# Reading an interface: a minibinder against MccF

An arginine sits on a loop of MccF, the microcin C7 resistance protein from Pseudomonadota, with a phenylalanine, a glutamate and an arginine of our starting binder crowded around it. What does a site like this want from an 82-residue minibinder? Nobody has measured binding here; every structure and effect we discuss comes from computational prediction.

The target: MDRRSFIKTLAAGAAATTVLSPLAAAGGISGMAGTTGSGLGAGRLPRALKAGDTVRMVAPASAVEDRHHVLIAKESFEALGFNVQLGEHVFGRHGYLSGTDAERAADVNKAFADDSVDAVIAVRGGWGCNRILPLLDYDMIRANNKVLLGYSDITSLMNALYVKTGMVSFHGPNGFSYWADFQAQQFRDVIMDGKSTTMRNYKEKEETLTMMSNRTTTVNGGKAQGVLVGGNLTVLTSLCGTPYFPDLKGKILMLEDVGENIYRIDRFLSQLQLAGHLDGVAGIVFGHCTECDPGGGFGSFTLHEVFAHYFEPLGVPTYTGAQFGHIRDNHILPVGHVVELDADAATLTLLGSAVQTVS

The starting binder: MEVTIEEFERKIRELRRELRKGGDFSEAKELRREAKEALRAGDKDRAYFLYQEAYRLARKAYRALRERNPNGDYDEDVLKYP

A model of the two together, with the target as the first chain:
């Protein structure tokens, strides 16, 4: 049996076992209308931030090598109008981590437990959030919902917190990110002003005869609504088989990655497929795969060919190239909140504010 | 293991009782009133959010009371989360 025949057999088997996938996609939002409470399986929204609020920066993952990066992160959030506190172990070092598992978990737990702290901001990603998931105080966090912002390795925290506490958190620029007009406006619109924003790729001014960058590709047309889950593909797949992995049935799955050769993207998607996790997903949006090169050796697939292999057979609304991920102008997207994916327009729209205000 | 509106309301009542010792319950009281209105209107998500915020403000007021009057007689268990 050749490799393509084996993959085709597994894909056909997965498609056969998900013959209800179109029904799940069609029933995602409408099926949720009969439930009590949120009605949509939507996560619980945190309080909107306002100028003068206190944010605490934590380093739950990789160590900070240059203290100036933390100073710049602090000053960026001060420029947004906040009082900024630093977690106790932000400057710690334990190998490539910012501290021991206990130290990094304590900083996260303390930030949620402190009633004077209005938001938790990750300074950076890297690696290490999986190691602290068993050490988080989920009962306390459930009772102390507040904004959590980050991306990359923070995907681990965001999805675990959705699963364990039902909270909404925000995939977007972290403390070390480039904070300029685009990022500041995203933060103001989504997290402060509570706007129902639409993610759409902007058109860059280009000197070429046609647009060469920031393009989207529709894999399967149509519209779907569902709770948004996901983030970094590498990090999300590292949760497979654990109690922290979110159920993807009826969900809108967002994915992006960085620095992974194309065959590794193939491997991660194959893990999701073989585990049955893609069965019943309502829709998929892939952001950027930054520096995702073919790698060495004989030949390669393109990313588009890999995406087509895994996503086309699902038959659910899907597009790629969306403006989020390891890129400068990274949209803020609420993990756990209800969204509409329009694969024909290549947009993702928040269905209602991702935050709540007091009057 | 899910915190309920009833559990938030119970904890808020406990904190209100403790705040009579010289604290300020007024901000928490207003959000609690709005939470009850949202609940009567059937907006359970809004009610849950407002109850959670009222609870946070009540805890904040209680911590401030204890800081101002550290030798007071306080029920330490009122700060345990539900």
């Amino acid at each position: 049996m050749d490799r393509r025949s084996f993959i085709k057999t597994l894909a056909a088997g997965a498609a056969a076992t998900t013959v209800l996938s179109p029904l799940a996609a069609a029933g995602g939002i409408s099926g949720m209308a009969g439930t009590t409470g949120s009605g949509l399986g939507a996560g619980r929204l945190p309080r909107a931030l306002k100028a003068g609020d206190t944010v605490r920066m934590v380093a739950p993952a990789s160590a900070v090598e240059d203290r100036h990066h933390v100073l710049i992160a602090k000053e960026s959030f001060e420029a947004l109008g906040f009082n900024v506190q630093l977690g106790e172990h932000v400057f710690g070092r334990h190998g490539y981590l910012s501290g021991t598992d206990a130290e990094r978990a304590a900083d996260v737990n303390k930030a949620f437990a402190d009633d004077s702290v209005d938001a938790v901001i990750a300074v950076r990603g890297g690696w290490g959030c999986n190691r602290i998931l068993p050490l988080l105080d989920y009962d306390m966090i459930r009772a102390n919902n507040k904004v959590l912002l980050g991306y990359s390795d923070i995907t681990s925290l965001m999805n675990a917190l959705y699963v364990k506490t039902g909270m909404v958190s925000f995939h977007g620029p972290n403390g070390f990110s480039y904070w300029a007009d685009f990022q500041a406006q995203q933060f103001r619109d989504v997290i402060m002003d509570g706007k129902s924003t639409t993610m759409r790729n902007y058109k860059e001014k280009e000197e070429t005869l046609t647009m060469m960058s920031n393009r989207t590709t529709t894999v399967n047309g149509g519209k779907a609504q569902g709770v948004l889950v996901g983030g970094n593909l590498t990090v999300l797949t590292s949760l497979c088989g654990t109690p922290y992995f979110p159920d993807l049935k009826g969900k809108i799955l967002m994915l992006e990655d960085v620095g992974e050769n194309i065959y590794r993207i193939d491997r991660f998607l194959s893990q999701l497929q073989l585990a049955g996790h893609l069965d019943g997903v309502a829709g998929i949006v892939f952001g950027h795969c930054t520096e995702c090169d073919p790698g060495g050796g004989f030949g390669s697939f393109t990313l588009h060919e890999v995406f087509a292999h895994y996503f086309e057979p699902l038959g659910v609304p899907t597009y790629t190239g969306a403006q989020f991920g390891h890129i400068r102008d990274n949209h803020i997207l609420p993990v756990g909140h209800v969204v509409e994916l329009d694969a024909d327009a290549a947009t993702l729209t928040l269905l209602g504010s991702a935050v709540q205000t007091v009057s | 293991m899910e915190v309920t509106i009833e559990e938030f309301e119970r904890k808020i009542r406990e904190l209100r009782r403790e705040l009579r010792k010289g604290g300020d319950f007024s901000e928490a009281k207003e959000l609690r009133r709005e939470a009850k209105e949202a609940l009567r209107a059937g907006d359970k998500d809004r009610a849950y959010f407002l109850y959670q915020e009222a609870y946070r403000l009540a805890r904040k007021a209680y911590r401030a009371l204890r800081e101002r009057n550290p030798n007071g007689d306080y029920d330490e268990d009122v700060l345990k989360y539900p």

Each mutant is made from the best design so far and compared with it. Substitutions are always in the binder.

## 1. F8→K

Q: Is F8→K expected to increase the binder's affinity for the target?

A: No; a large decrease is expected. F8, on the binder's first helix, only grazes the target's A143, yet with lysine there the complex cannot be placed with confidence. So slight a contact does not explain the loss. Perhaps the ring supports the binder's own fold.

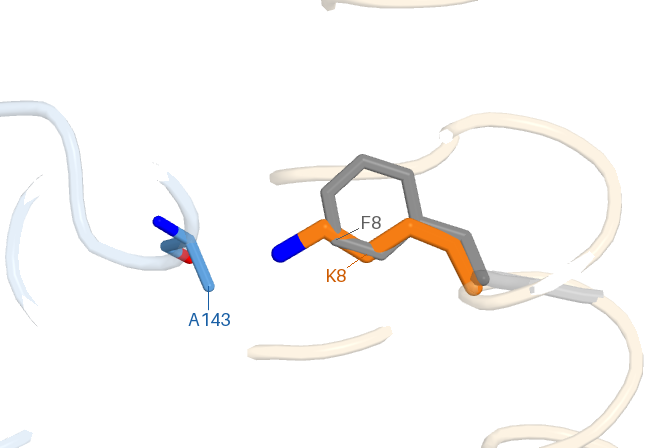
F8→K near the target's A143, with the old side chain gray, the new one orange and target residues blue. Each close-up shows one of several predicted models, with close polar atoms joined by dashes; the text follows the consensus of the predictions, so the two can differ.

## 2. R63→W

Q: How is predicted binding affected by R63→W?

A: Negatively. R63, on the third helix, forms a salt bridge with the target's D115. Tryptophan is bulky and uncharged, so it cannot replace that pairing, and no reliable pose emerges. The lost charge is a plausible cause.

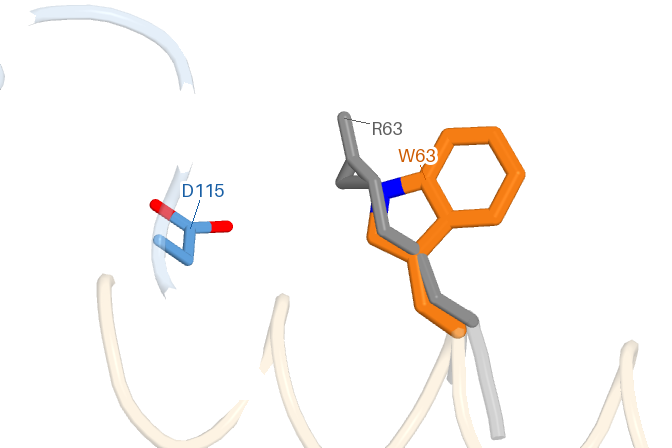
R63→W beside the target's D115.

## 3. E34→Q + F49→L

Q: How does E34→Q + F49→L compare with the best design so far in predicted affinity?

A: It falls far short. E34, on the second helix, just brushes the target's S359, while F49, on the third, lies against the target's R47, Q356, T357 and V358. The mutant has no dependable pose. Leucine may be too small to cover that patch, but we cannot separate the two substitutions.

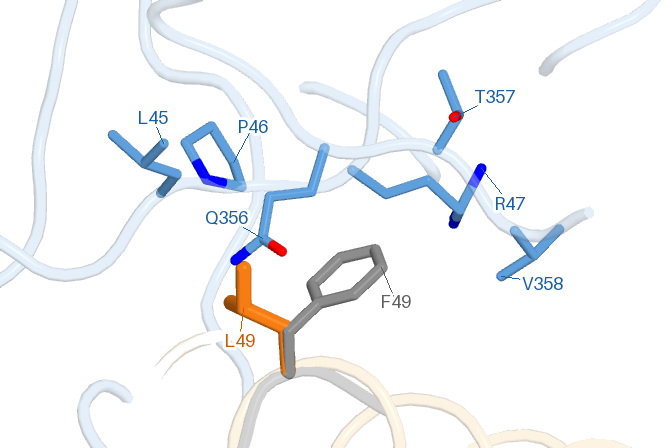
F49→L with the target's L45 to R47 and Q356 to V358.

## 4. V3→Y + R56→Q

Q: If we make V3→Y + R56→Q, is binding predicted to suffer?

A: Yes, badly. V3, in the opening loop, hardly reaches the target's R142. R56, on the third helix, rests on the target's D115 and hydrogen bonds to its backbone, though it also sits near the like charge of the target's R47. Glutamine removes that repulsion, yet the placement becomes uncertain. Its shorter reach, or tyrosine's bulk, could be responsible.

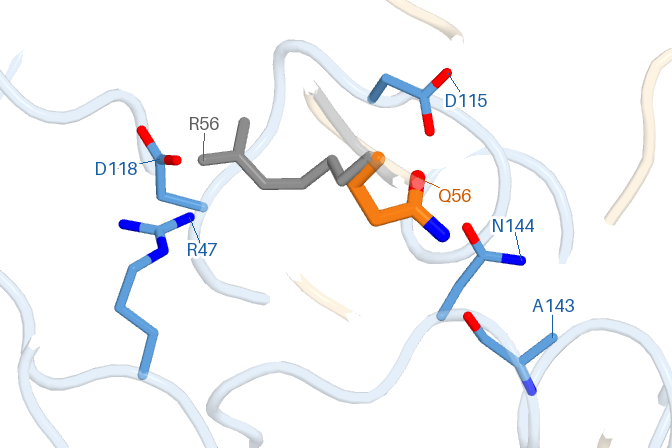
R56→Q with the target's R47, D115, D118, A143 and N144.

## 5. L50→E + E53→D

Q: Is L50→E + E53→D likely to make the binder stickier?

A: No, it is predicted to be far less sticky. Both positions are on the third helix. L50 has no lasting target contact, whereas E53 touches the target's V358 and forms a salt bridge with its R47. No convincing pose remains. Aspartate keeps the charge but is one carbon shorter and may not reach; a new charge at position 50 could also unsettle the helix.

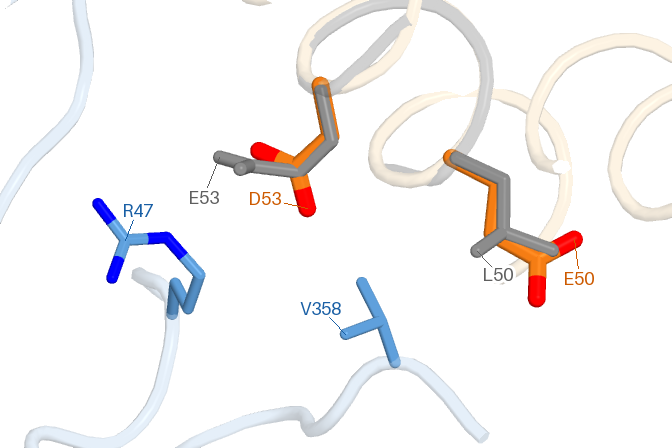
L50→E + E53→D with the target's R47 and V358.

## 6. P82→D

Q: Is P82→D likely to gain or lose affinity?

A: Neither; predicted affinity roughly holds. Neither proline nor aspartate at the binder's tip keeps steady contact with the target. Elsewhere, the binder's Q52 trades a hydrogen bond to the backbone of the target's A143 for packing against N145. We stay with the starting design.

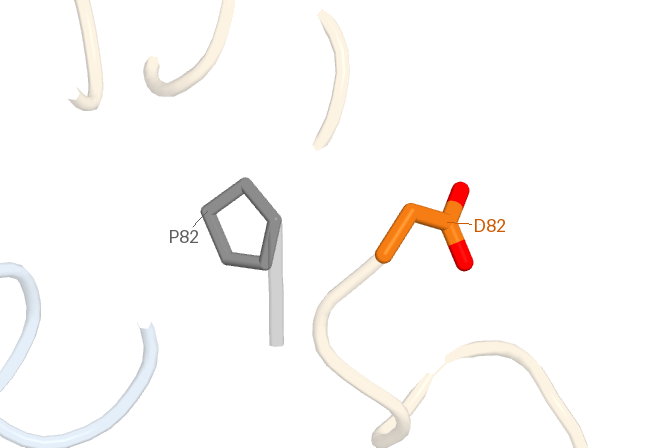
P82→D, with no target residue close enough to draw.

## 7. F49→N + E53→Q

Q: Should we expect F49→N + E53→Q to increase affinity?

A: No; a steep drop is expected. Both original side chains meet the target's R47 and V358. Asparagine replaces a broad ring with a small polar group, glutamine removes the salt bridge's negative charge, and the pose is no longer trustworthy. Either change could be enough.

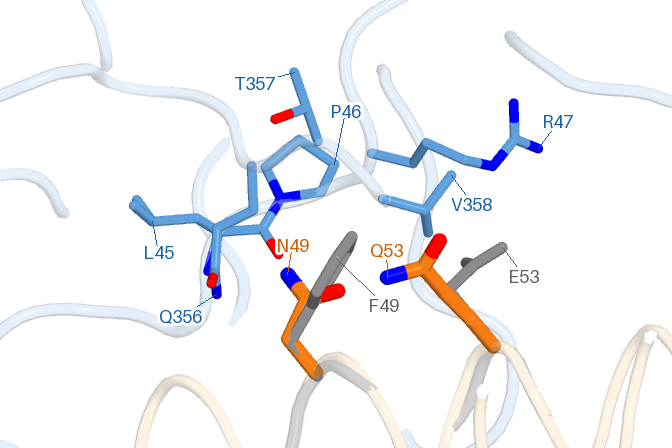
F49→N + E53→Q with the target's L45 to R47 and Q356 to V358.

## 8. K44→Y + R46→G

Q: What does K44→Y + R46→G do to predicted binding?

A: It weakens it greatly. On the binder's third helix, K44 has no steady partner, while R46 hydrogen bonds to the backbone of the target's T357. The mutant finds no clear placement. Glycine gives up that bond and tends to loosen helices, a reasonable explanation, though tyrosine may contribute.

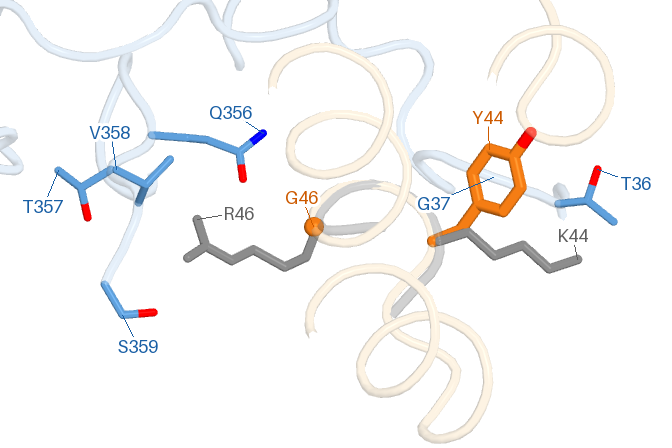
K44→Y + R46→G with the target's T36, G37 and Q356 to S359.

## 9. Q52→F

Q: Where does Q52→F stand against the best design so far in predicted affinity?

A: Far below it. Q52, on the third helix, hydrogen bonds to the backbone of the target's R142 and A143. Phenylalanine cannot make those bonds, its rigid ring needs more room, and no credible pose results. This mutant alone cannot tell us which matters.

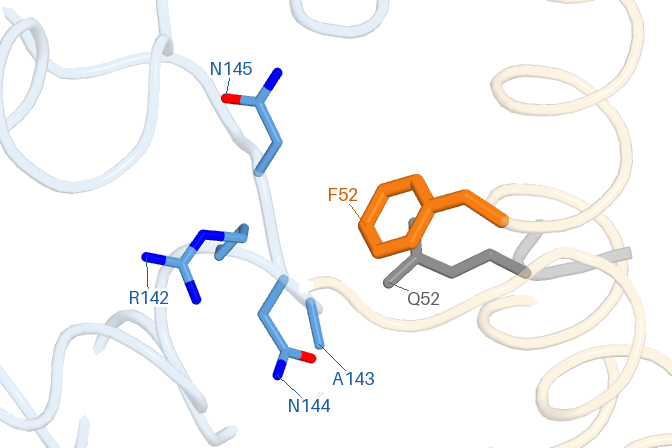
Q52→F with the target's R142 to N145.

## 10. M1→D + Y81→F

Q: Would predicted binding suffer with M1→D + Y81→F?

A: No, it would improve. These positions lie in the loops at the binder's two ends. M1 has a backbone hydrogen bond to the target's R142; D1 instead forms a salt bridge with the target's R44. Y81 touches the target's M140, while F81, lacking the hydroxyl, also reaches A143 and N144.

The pose shifts: the binder's T4 and Y48 gain hydrogen bonds to the target's R142, and its Q52 settles against the target's N145. Charge pairing and broader packing may both help. We carry both substitutions forward.

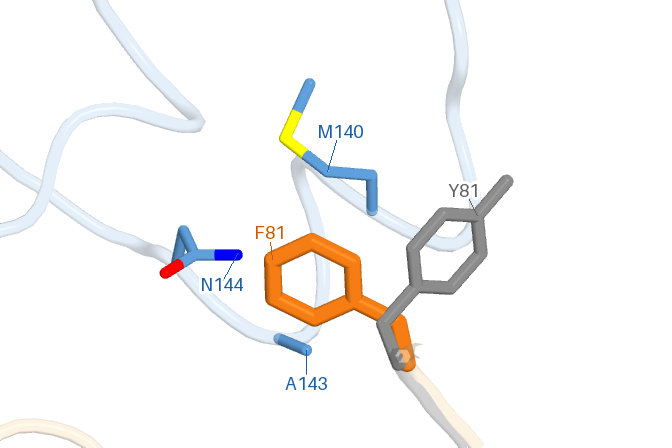
Y81→F with the target's M140, A143 and N144.

## 11. R59→L + F81→Y

Q: Is R59→L + F81→Y likely to make the binder hold the target more tightly?

A: No, a much weaker hold is predicted. R59, on the third helix, forms a salt bridge with the target's D115 and a hydrogen bond with its N144; leucine can do neither. Tyrosine restores the hydroxyl on the ring facing the target's M140, A143 and N144. The pose becomes unreliable. Since the starting design docks with Y81, suspicion falls on R59→L, but it is not tested alone.

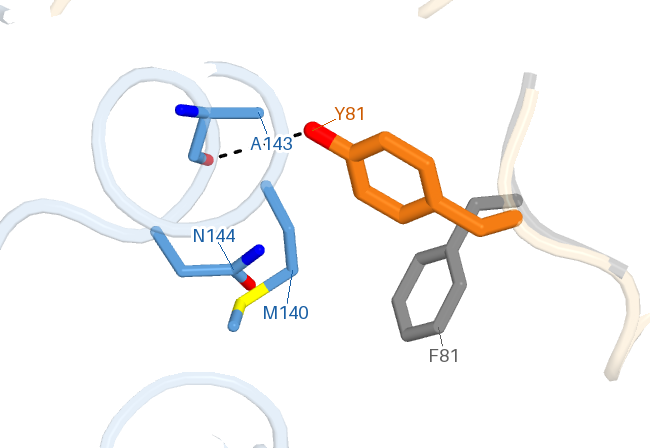
F81→Y with the target's M140, A143 and N144.

## 12. Q52→L

Q: Does Q52→L stand to gain or lose affinity?

A: It is predicted to gain. By now Q52 lies against the target's A143, N144 and N145 and hydrogen bonds to the backbone of N145. Leucine touches only A143. The pose moves, and the binder's R59 gains a hydrogen bond to the backbone of that alanine. The binder's T4 and Y48 lose their bonds to the target's R142, and its R56 stops packing on the target's D115.

So position 52 does not need hydrogen bonds. A compact nonpolar side chain may fit where phenylalanine's ring does not, although phenylalanine was tried in an earlier design. We keep L52.

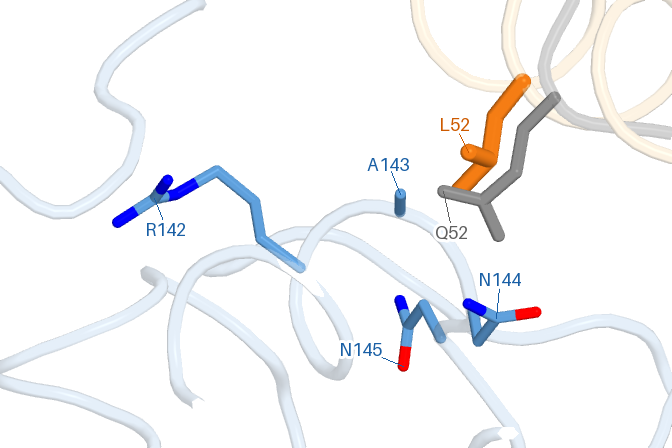
Q52→L with the target's R142 to N145.

## 13. L52→H + E53→D

Q: Is an increase in affinity expected from L52→H + E53→D?

A: No; a large decrease is expected. Histidine puts a polar ring where leucine meets the target's A143, and aspartate shortens the side chain paired with the target's R47. The complex cannot be confidently placed. Both changes echo earlier losses, and we cannot divide the blame.

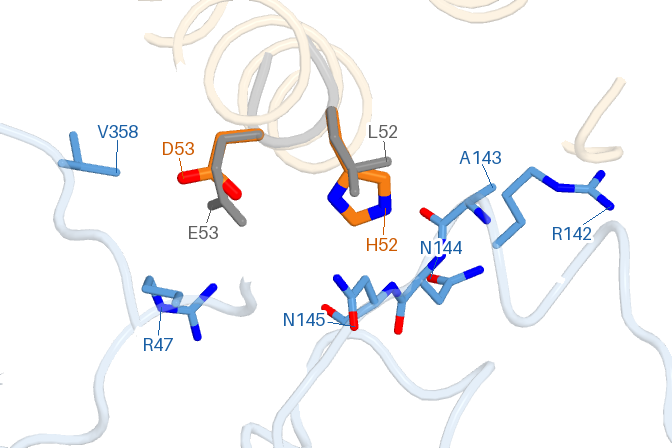
L52→H + E53→D with the target's R47, R142 to N145 and V358.

## 14. E53→L

Q: How does E53→L affect predicted binding?

A: Very negatively. Leucine cannot keep the salt bridge with the target's R47, and no dependable pose is found. Here position 53 changes alone. Together with the aspartate and glutamine mutants, this suggests that both glutamate's charge and its length matter.

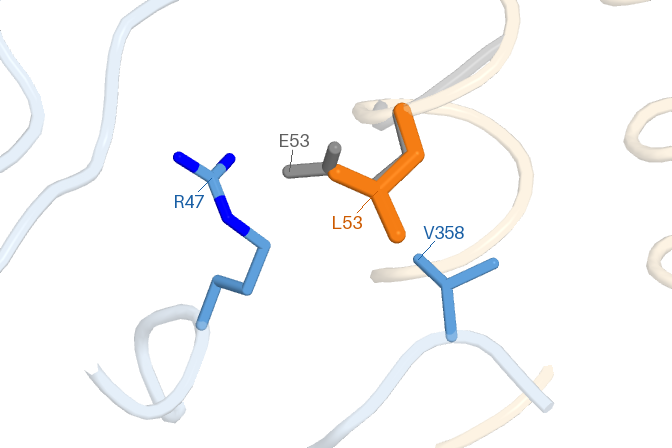
E53→L with the target's R47 and V358.

## 15. E2→W + Y48→D

Q: How does the predicted affinity of E2→W + Y48→D compare with that of the best design so far?

A: It outperforms that design. E2, in the opening loop, began paired with the target's R44 but now has no steady contact. W2 spreads across the target's L40 to G43, Y162, T165 and G166, and hydrogen bonds to the backbone of Y162 and V163. A large flat ring plausibly suits this glycine-rich surface.

On the third helix, Y48 rests on the target's R44; D48 keeps that contact and adds a salt bridge. The pose shifts, giving the binder's V3 a backbone hydrogen bond to the same arginine and bringing its F49 against the target's P46. We keep both substitutions, without knowing each one's share.

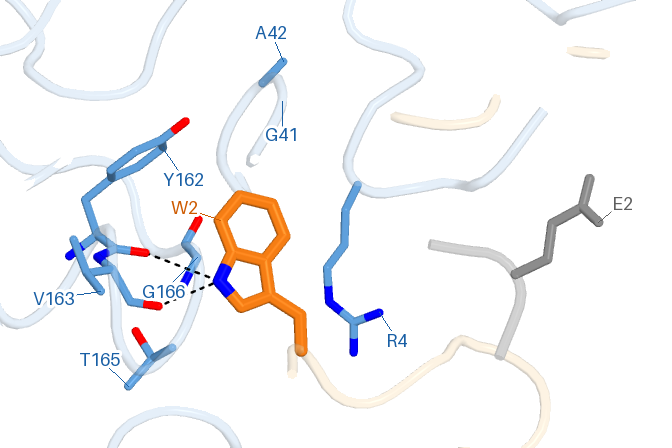
E2→W with the target's R4, G41, A42, Y162, V163, T165 and G166.

## What does this target want?

The best design overall carries M1→D + E2→W + Y48→D + Q52→L + Y81→F. It is predicted to bind far better than the start, with a confidently modelled interface.

Its sequence: DWVTIEEFERKIRELRRELRKGGDFSEAKELRREAKEALRAGDKDRADFLYLEAYRLARKAYRALRERNPNGDYDEDVLKFP

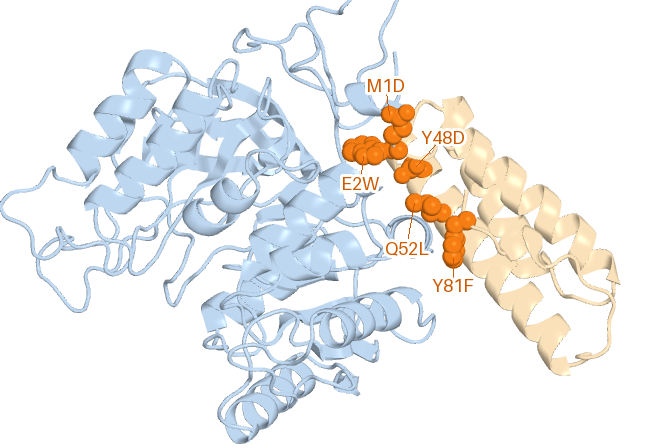
The final complex, target pale blue and binder pale orange, with side chains that differ from the start as orange spheres.

The predictions favor aromatic rings at three binder positions: W2 on the target's glycine-rich surface, F49 across its P46, R47 and Q356 to V358, and F81 on its D139, M140 and A143. They also favor polar partners along the third helix: acidic D48 for the target's R44, and arginines at 46, 59 and 63 for the target's Q356 and T357, its A143 and N144, and its D115, respectively. Much of this evidence comes from paired substitutions.

Single substitutions support keeping F8, L52, E53 and R63, even though the first three are not among the final pose's main contacts. The predictions argue against a charge at binder position 8, a ring at 52, and removing the charge at 53 or 63. Less directly, they discourage shrinking F49 or E53 and replacing the arginines at 46, 56 and 59.